Researcher: How can a binder cover a stretch of greasy helical surface while satisfying the polar and acidic groups around its edge? That is the problem on this target, an HTH arsR-type domain-containing protein.

The target sequence is: MTEDNNRIDLEQDDLDEETLFIVSQTFKALSEPTRIRILHLLSEKEHSVNEIGEKLSLLQTTVSHQLRFLKNLRLVKYRREGTTLFYSHDDEHVMNILKQTINHARHH

The starting minibinder, of 93 residues, is: SPEEYAGLSFEEAFKEFERRFLERAKRRARELGKKTLTNREILEVMLEALREALGAEDVAVFEKEASKAPSIAYYIILLATGFLFYVFLKKQQ

Modeller: It has to match both shape and chemistry. Every structure and shift in binding I describe is a prediction, not a measurement.

Researcher: Take binder leucine 89 to alanine. A colleague asks whether it binds better or worse than the start. Your opinion?

Modeller: Leu89, in helix 5, rests against target Thr101 and Ile102. The mutant is predicted to bind far more strongly and becomes the current lead. Ala89 keeps Ile102, and binder Phe85 gains target Leu30, so the smaller side chain may let the helix settle better.

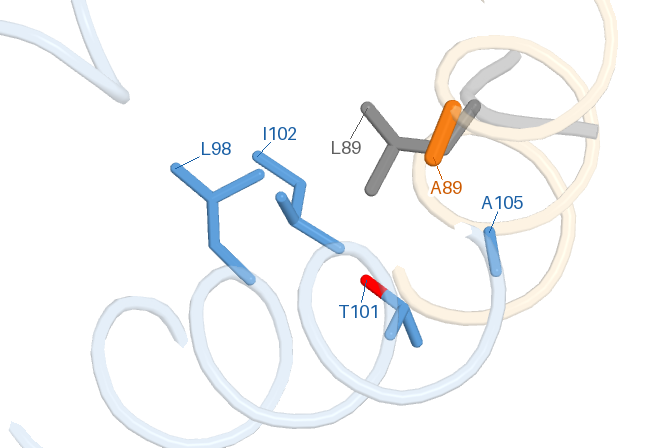
Leucine 89 to alanine, with the old side chain gray, the new one orange and target residues, including Thr101 and Ile102, blue. Dashes in these pictures mark polar contacts in a single prediction; the text follows the consensus of the predictions, so the two can differ.

Researcher: I only have budget for improvements. Do threonine 36 to arginine, isoleucine 77 to arginine and leucine 84 to alanine together qualify?

Modeller: Thr36 hydrogen-bonds to target Asp16, Ile77 touches target Ile22, and Leu84 covers target Phe27 and Leu30. They qualify: predicted binding rises, and all three are carried forward. Arg36 pairs backbones with target Asp14, Arg77 keeps Ile22 and bonds to the target's Leu73 backbone, and Ala84 keeps Leu30. The new hydrogen bonds may help, but no single change can take the credit.

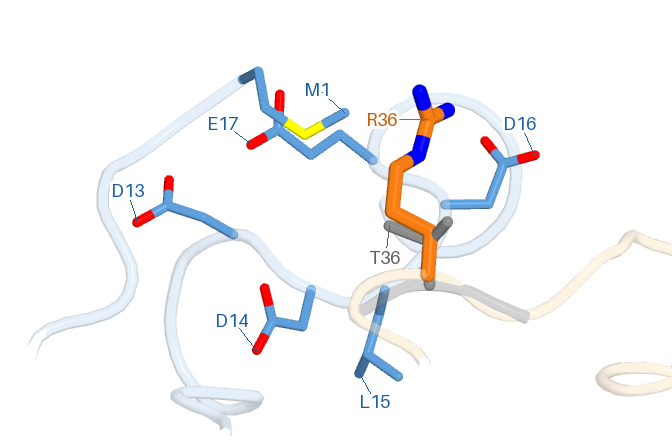
Threonine 36 to arginine near target Asp14, Leu15 and Asp16, the old binder overlaid on the new pose.

Researcher: If we introduce phenylalanine 21 to methionine, arginine 36 to histidine and isoleucine 76 to tryptophan, should we expect improvement?

Modeller: On the target, Phe21 touches Leu20, Arg36 meets Asp14 and Leu15, and Ile76 meets Thr19. No, expect a steep decline. Met21 and His36 have no stable partners, while Trp76 shifts to target Val23. Lost packing or added bulk could be responsible.

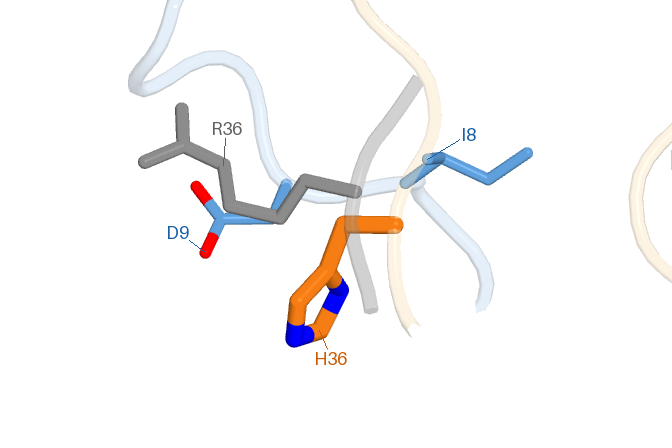
Arginine 36 to histidine near target Ile8 and Asp9, the old binder overlaid on the new pose.

Researcher: Suppose the current lead acquires leucine 78 to isoleucine. Which way does binding move?

Modeller: Leu78, in helix 5, nestles against target His93, Val94 and Ile97. Sharply downward, the prediction says. Ile78 retains only Ile97. It is just as greasy, but branching nearer the backbone probably gives it the wrong shape here.

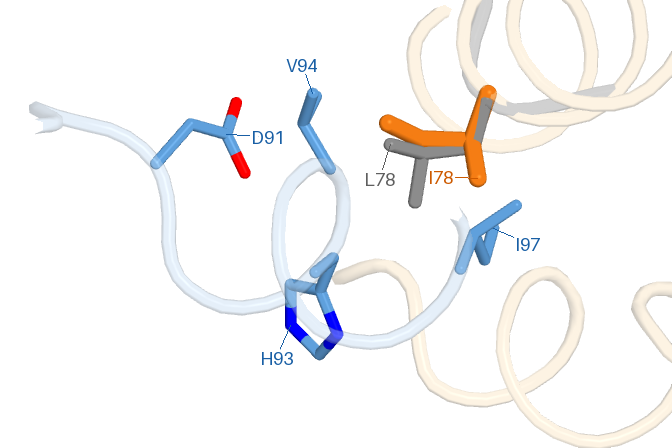
Leucine 78 to isoleucine beside target His93, Val94 and Ile97.

Researcher: Do alanine 29 to leucine and phenylalanine 83 to arginine leave affinity intact?

Modeller: Ala29 has no lasting target contact, while Phe83 lies against target Phe27. No, predicted affinity drops greatly. Neither new residue engages the target, and binder residues 35 to 37 lose contacts. Trading an aromatic partner for a charge is a plausible cause, though it isn't isolated.

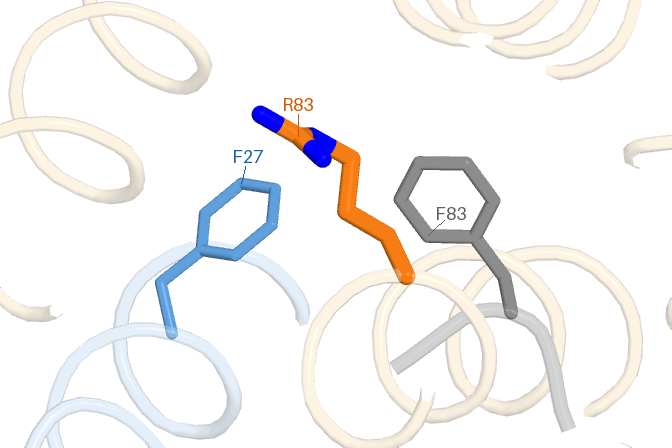
Phenylalanine 83 to arginine beside target Phe27.

Researcher: My colleague wonders how lysine 35 to serine compares with the current lead. What do you think?

Modeller: Lys35, in a loop, touches target Asp14 and pairs backbones with target Leu15. Predicted binding is comparable, so the lead stays. Ser35 lets go, while binder Arg36 picks up target Asp16. This loop's contacts seem replaceable.

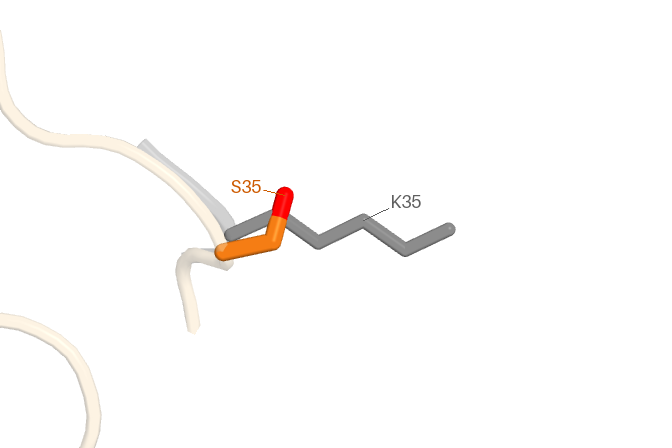
Lysine 35 to serine, the old binder overlaid on the new pose, with no target residue near enough to draw.

Researcher: Do glycine 82 to leucine and phenylalanine 88 to asparagine earn a place in my budget?

Modeller: Both are in helix 5, where Gly82 grazes target Ile97 and Thr101, and Phe88 covers target Pro33, Ile36 and Arg37. They don't: predicted binding falls a long way. The mutant cannot be placed reliably, so its contacts are unknown. Crowding at 82 and the missing ring at 88 are only guesses.

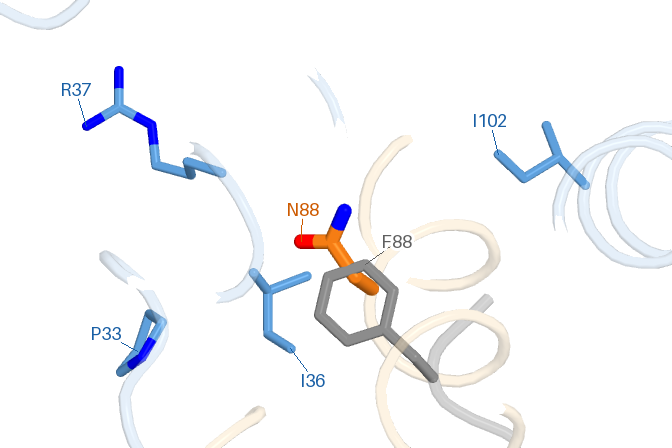
Phenylalanine 88 to asparagine with target Pro33, Ile36 and Arg37.

Researcher: Should we expect a gain from asparagine 39 to glutamine with lysine 90 to serine?

Modeller: Asn39, in helix 3, hydrogen-bonds to target Thr19, and Lys90 touches target Ala105. No, expect no meaningful change, and neither is kept. Gln39's longer amide preserves the bond. Ser90 loses its contact, apparently at little cost.

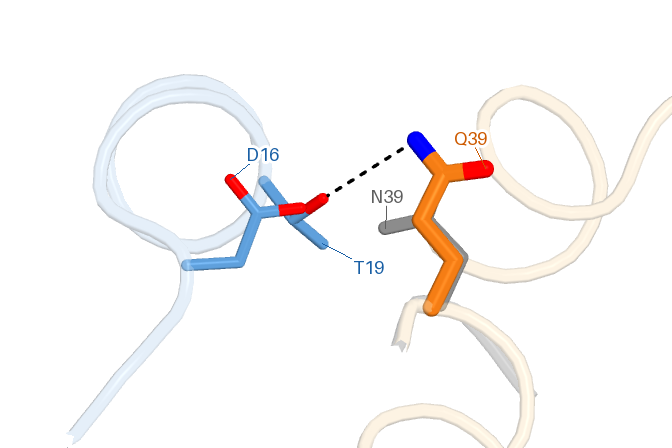
Asparagine 39 to glutamine near target Asp16 and Thr19.

Researcher: Where would binding go with glutamate 65 to tyrosine and alanine 80 to tryptophan?

Modeller: Glu65, in helix 4, hydrogen-bonds to target His93 and Asn96, and Ala80 sits against target Thr26 and Phe27. Far downward, as modelled. The binder shifts, with Tyr65 on target Gln100 and Trp80 on Phe27, while binder Phe17 and Phe21 lose packing. The lost bonds, a large ring in a small space, or both could explain it.

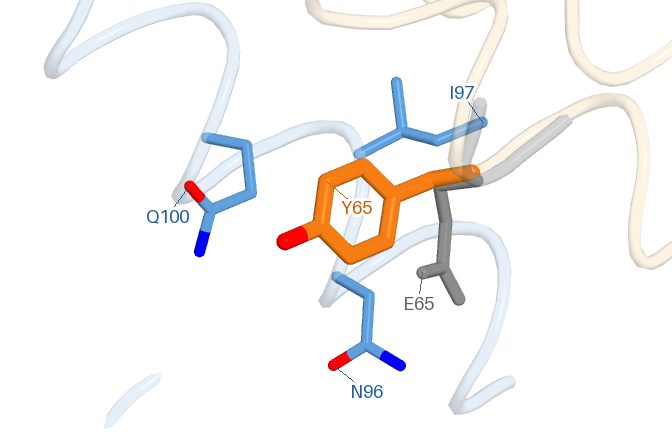
Glutamate 65 to tyrosine near target Asn96, Ile97 and Gln100, the old binder overlaid on the new pose.

Researcher: Is affinity preserved with glutamate 65 to aspartate alone?

Modeller: Besides bonding to target His93 and Asn96, Glu65 leans on target Ile97. No, computed affinity drops. Asp65 only brushes those residues. The charge is unchanged, so reach is probably what matters.

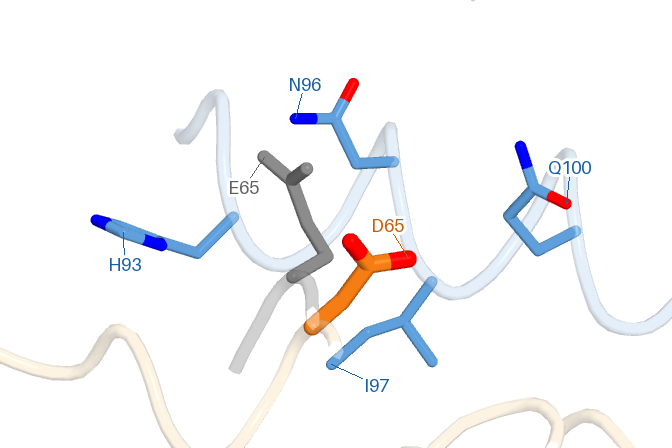
Glutamate 65 to aspartate beside target His93, Asn96 and Ile97.

Researcher: What should I tell my colleague about aspartate 58 to threonine, compared with the current lead?

Modeller: Asp58, in helix 4, hydrogen-bonds to target His104. Predicted binding is comparable, and Asp58 stays. Thr58 keeps that bond and packs against the histidine, suggesting that a charge is unnecessary here.

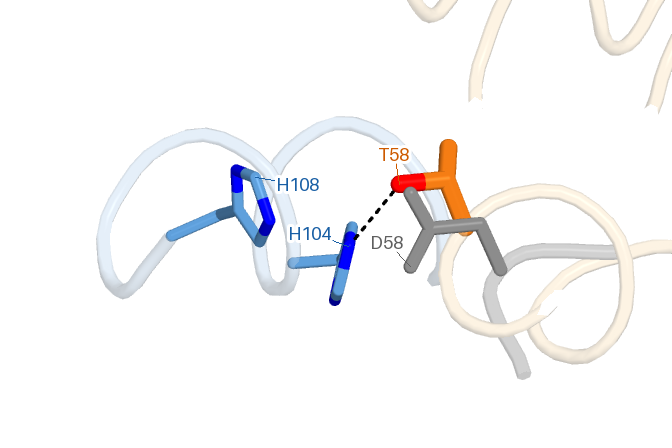
Aspartate 58 to threonine near target His104 and His108.

Researcher: Does phenylalanine 10 to leucine qualify as an improvement worth paying for?

Modeller: Phe10, in helix 2, touches target Ser31 and Pro33. It qualifies: predicted binding goes up, making this the current lead. Leu10 keeps both partners, while binder Phe21 gains target Val23 and binder Ala84 gains target Phe27. A smaller side chain may let other residues seat more closely.

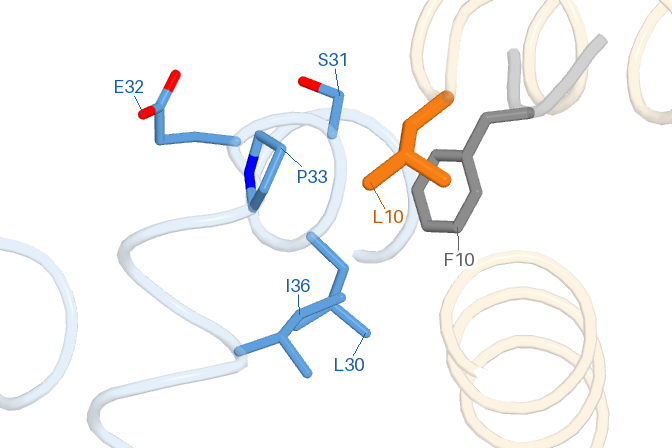
Phenylalanine 10 to leucine beside target Ser31 and Pro33.

Researcher: If we introduce asparagine 39 to phenylalanine and alanine 80 to leucine, should the binder improve?

Modeller: Asn39 still bonds to target Thr19, and Ala80 touches target Thr26 and Phe27. No, expect a large decline. Phe39 trades its bond for packing against target Leu15, Leu80 keeps only Phe27, and binder Glu18 loses its bond to target Ser24. Both mutants enlarging position 80 fare badly, which suggests crowding, but each carries another change.

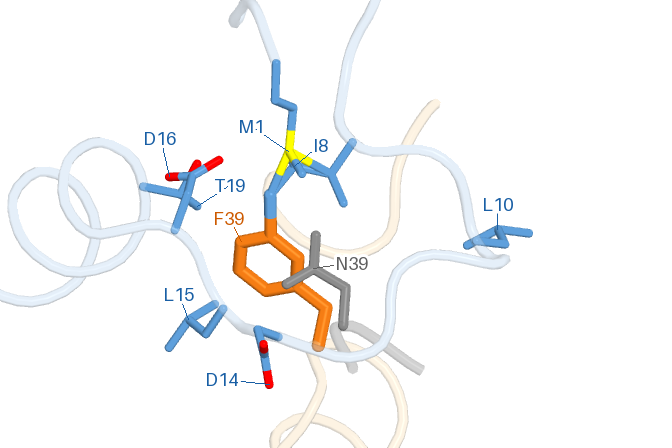
Asparagine 39 to phenylalanine near target Leu15, Asp16 and Thr19.

Researcher: Imagine the lead with phenylalanine 14 to valine and tyrosine 86 to threonine. Which direction does binding take?

Modeller: Phe14, in helix 2, covers target Phe27, Leu30 and Ser31, while Tyr86 skims target Thr101 and His104. Upward, by prediction, and both join the current lead. Val14 keeps Phe27 and Ser31, Thr86 grazes Thr101, and binder Arg77 gains a hydrogen bond to target Thr26. Shedding bulk may improve the fit, though either change could be responsible.

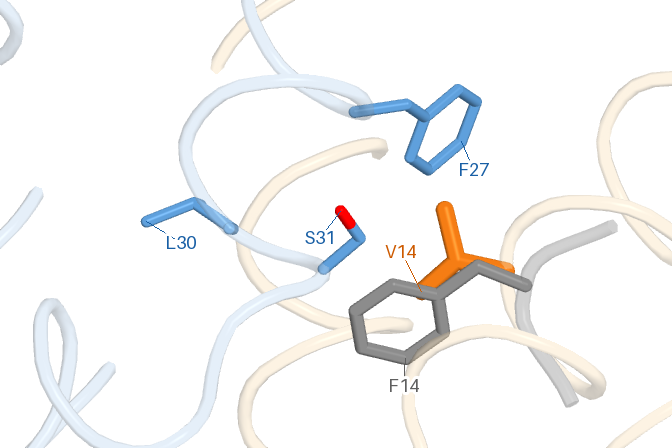
Phenylalanine 14 to valine beside target Phe27, Leu30 and Ser31.

Researcher: Do arginine 51 to lysine, isoleucine 72 to threonine and tyrosine 74 to glutamate leave affinity intact?

Modeller: Only Tyr74 steadily engages the target, bonding to its Asp91 and touching its His93. Yes, predicted affinity is intact, and the lead is unchanged. Glu74 puts a negative charge near Asp91, but binder Arg77 forms a salt bridge to that aspartate, giving up its bonds to target Thr26 and Leu73. The bridge may offset the repulsion.

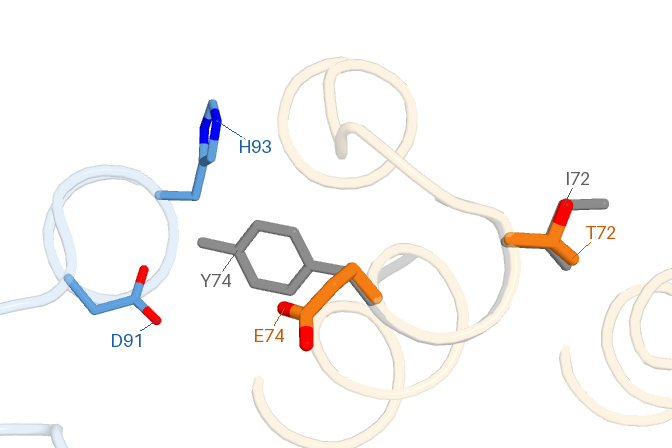
Tyrosine 74 to glutamate and isoleucine 72 to threonine, with target Asp91 and His93.

Researcher: My colleague asks how asparagine 39 to aspartate with alanine 73 to arginine measures up. Your view?

Modeller: Asn39 bonds to target Thr19, which Ala73 scarcely reaches. Modelled binding is comparable, so neither is adopted. Asp39 keeps the bond, and Arg73 adds a salt bridge to target Glu18, a bond to Thr19 and packing against target Ile22. The contacts don't explain the lack of gain, though removing water from charged groups has a cost.

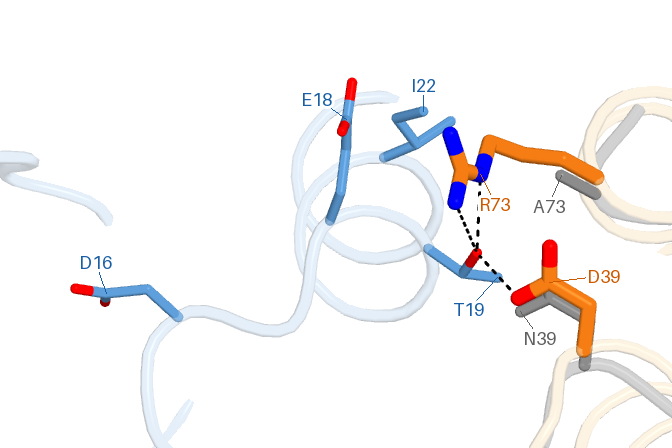
Alanine 73 to arginine and asparagine 39 to aspartate, with target Glu18, Thr19 and Ile22.

Researcher: Would glutamine 93 to valine meet my budget rule?

Modeller: Gln93, at the binder's C-terminus, bonds to the backbone of target Ala105. It wouldn't: predicted binding is flat. Val93 touches Ala105 without the bond, which is probably worth little at a chain end.

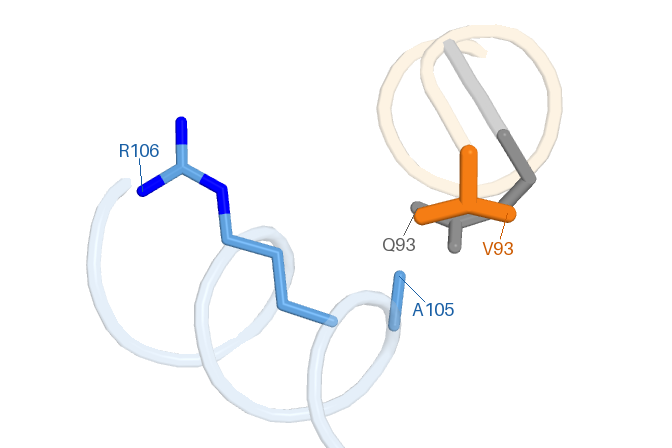
Glutamine 93 to valine near target Ala105 and Arg106.

Researcher: Should we expect improvement from glutamate 11 to lysine?

Modeller: Glu11, in helix 2, rests on target Ser31. No, expect no real difference. Lys11 keeps that contact and adds a salt bridge to target Glu32, but water may compete too well for it to pay.

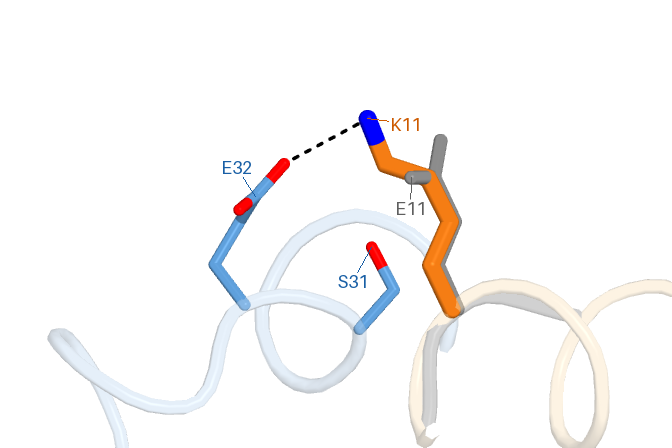
Glutamate 11 to lysine beside target Ser31 and Glu32.

Researcher: Which design comes out best overall?

Modeller: The current lead, predicted to bind far better than the start, with a confidently modelled interface. It carries Leu10, Val14, Arg36, Arg77, Ala84, Thr86 and Ala89.

Its sequence is: SPEEYAGLSLEEAVKEFERRFLERAKRRARELGKKRLTNREILEVMLEALREALGAEDVAVFEKEASKAPSIAYYIRLLATGFAFTVFAKKQQ

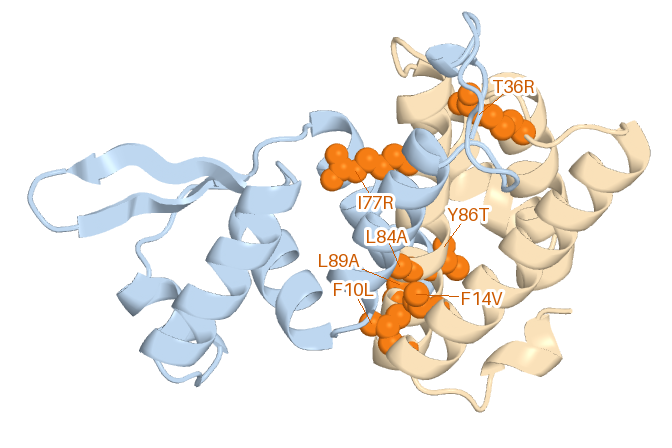
The final complex, with the target pale blue, the binder pale orange and side chains that differ from the start as orange spheres.

Researcher: So what does this target want from a binder?

Modeller: The predictions favor a closely fitted hydrophobic core built on binder helix 5. That means leucine rather than isoleucine at 78, against target His93, Val94 and Ile97, with binder Phe85 spanning the neighbouring greasy surface. Binder Phe83 on target Phe27, Phe88 on target Pro33 and Ile36, and Phe21 on target Leu20 look worth keeping, though that evidence comes from combined changes.

Around this core they favor less bulk: alanine at binder position 89, leucine at 10 and, less certainly, smaller residues at 14, 84 and 86. They lean against enlarging Ala80 or Gly82, again from combined changes.

At the polar edge they favor binder Glu65, long enough to reach target His93 and Asn96, and hydrogen-bonding side chains at 39 and 58 for target Thr19 and His104. Binder Arg77 offers both packing and hydrogen bonds, although its contribution is never isolated. Extra salt bridges at the edge bring no predicted gain, so avoid counting on them in place of a good fit.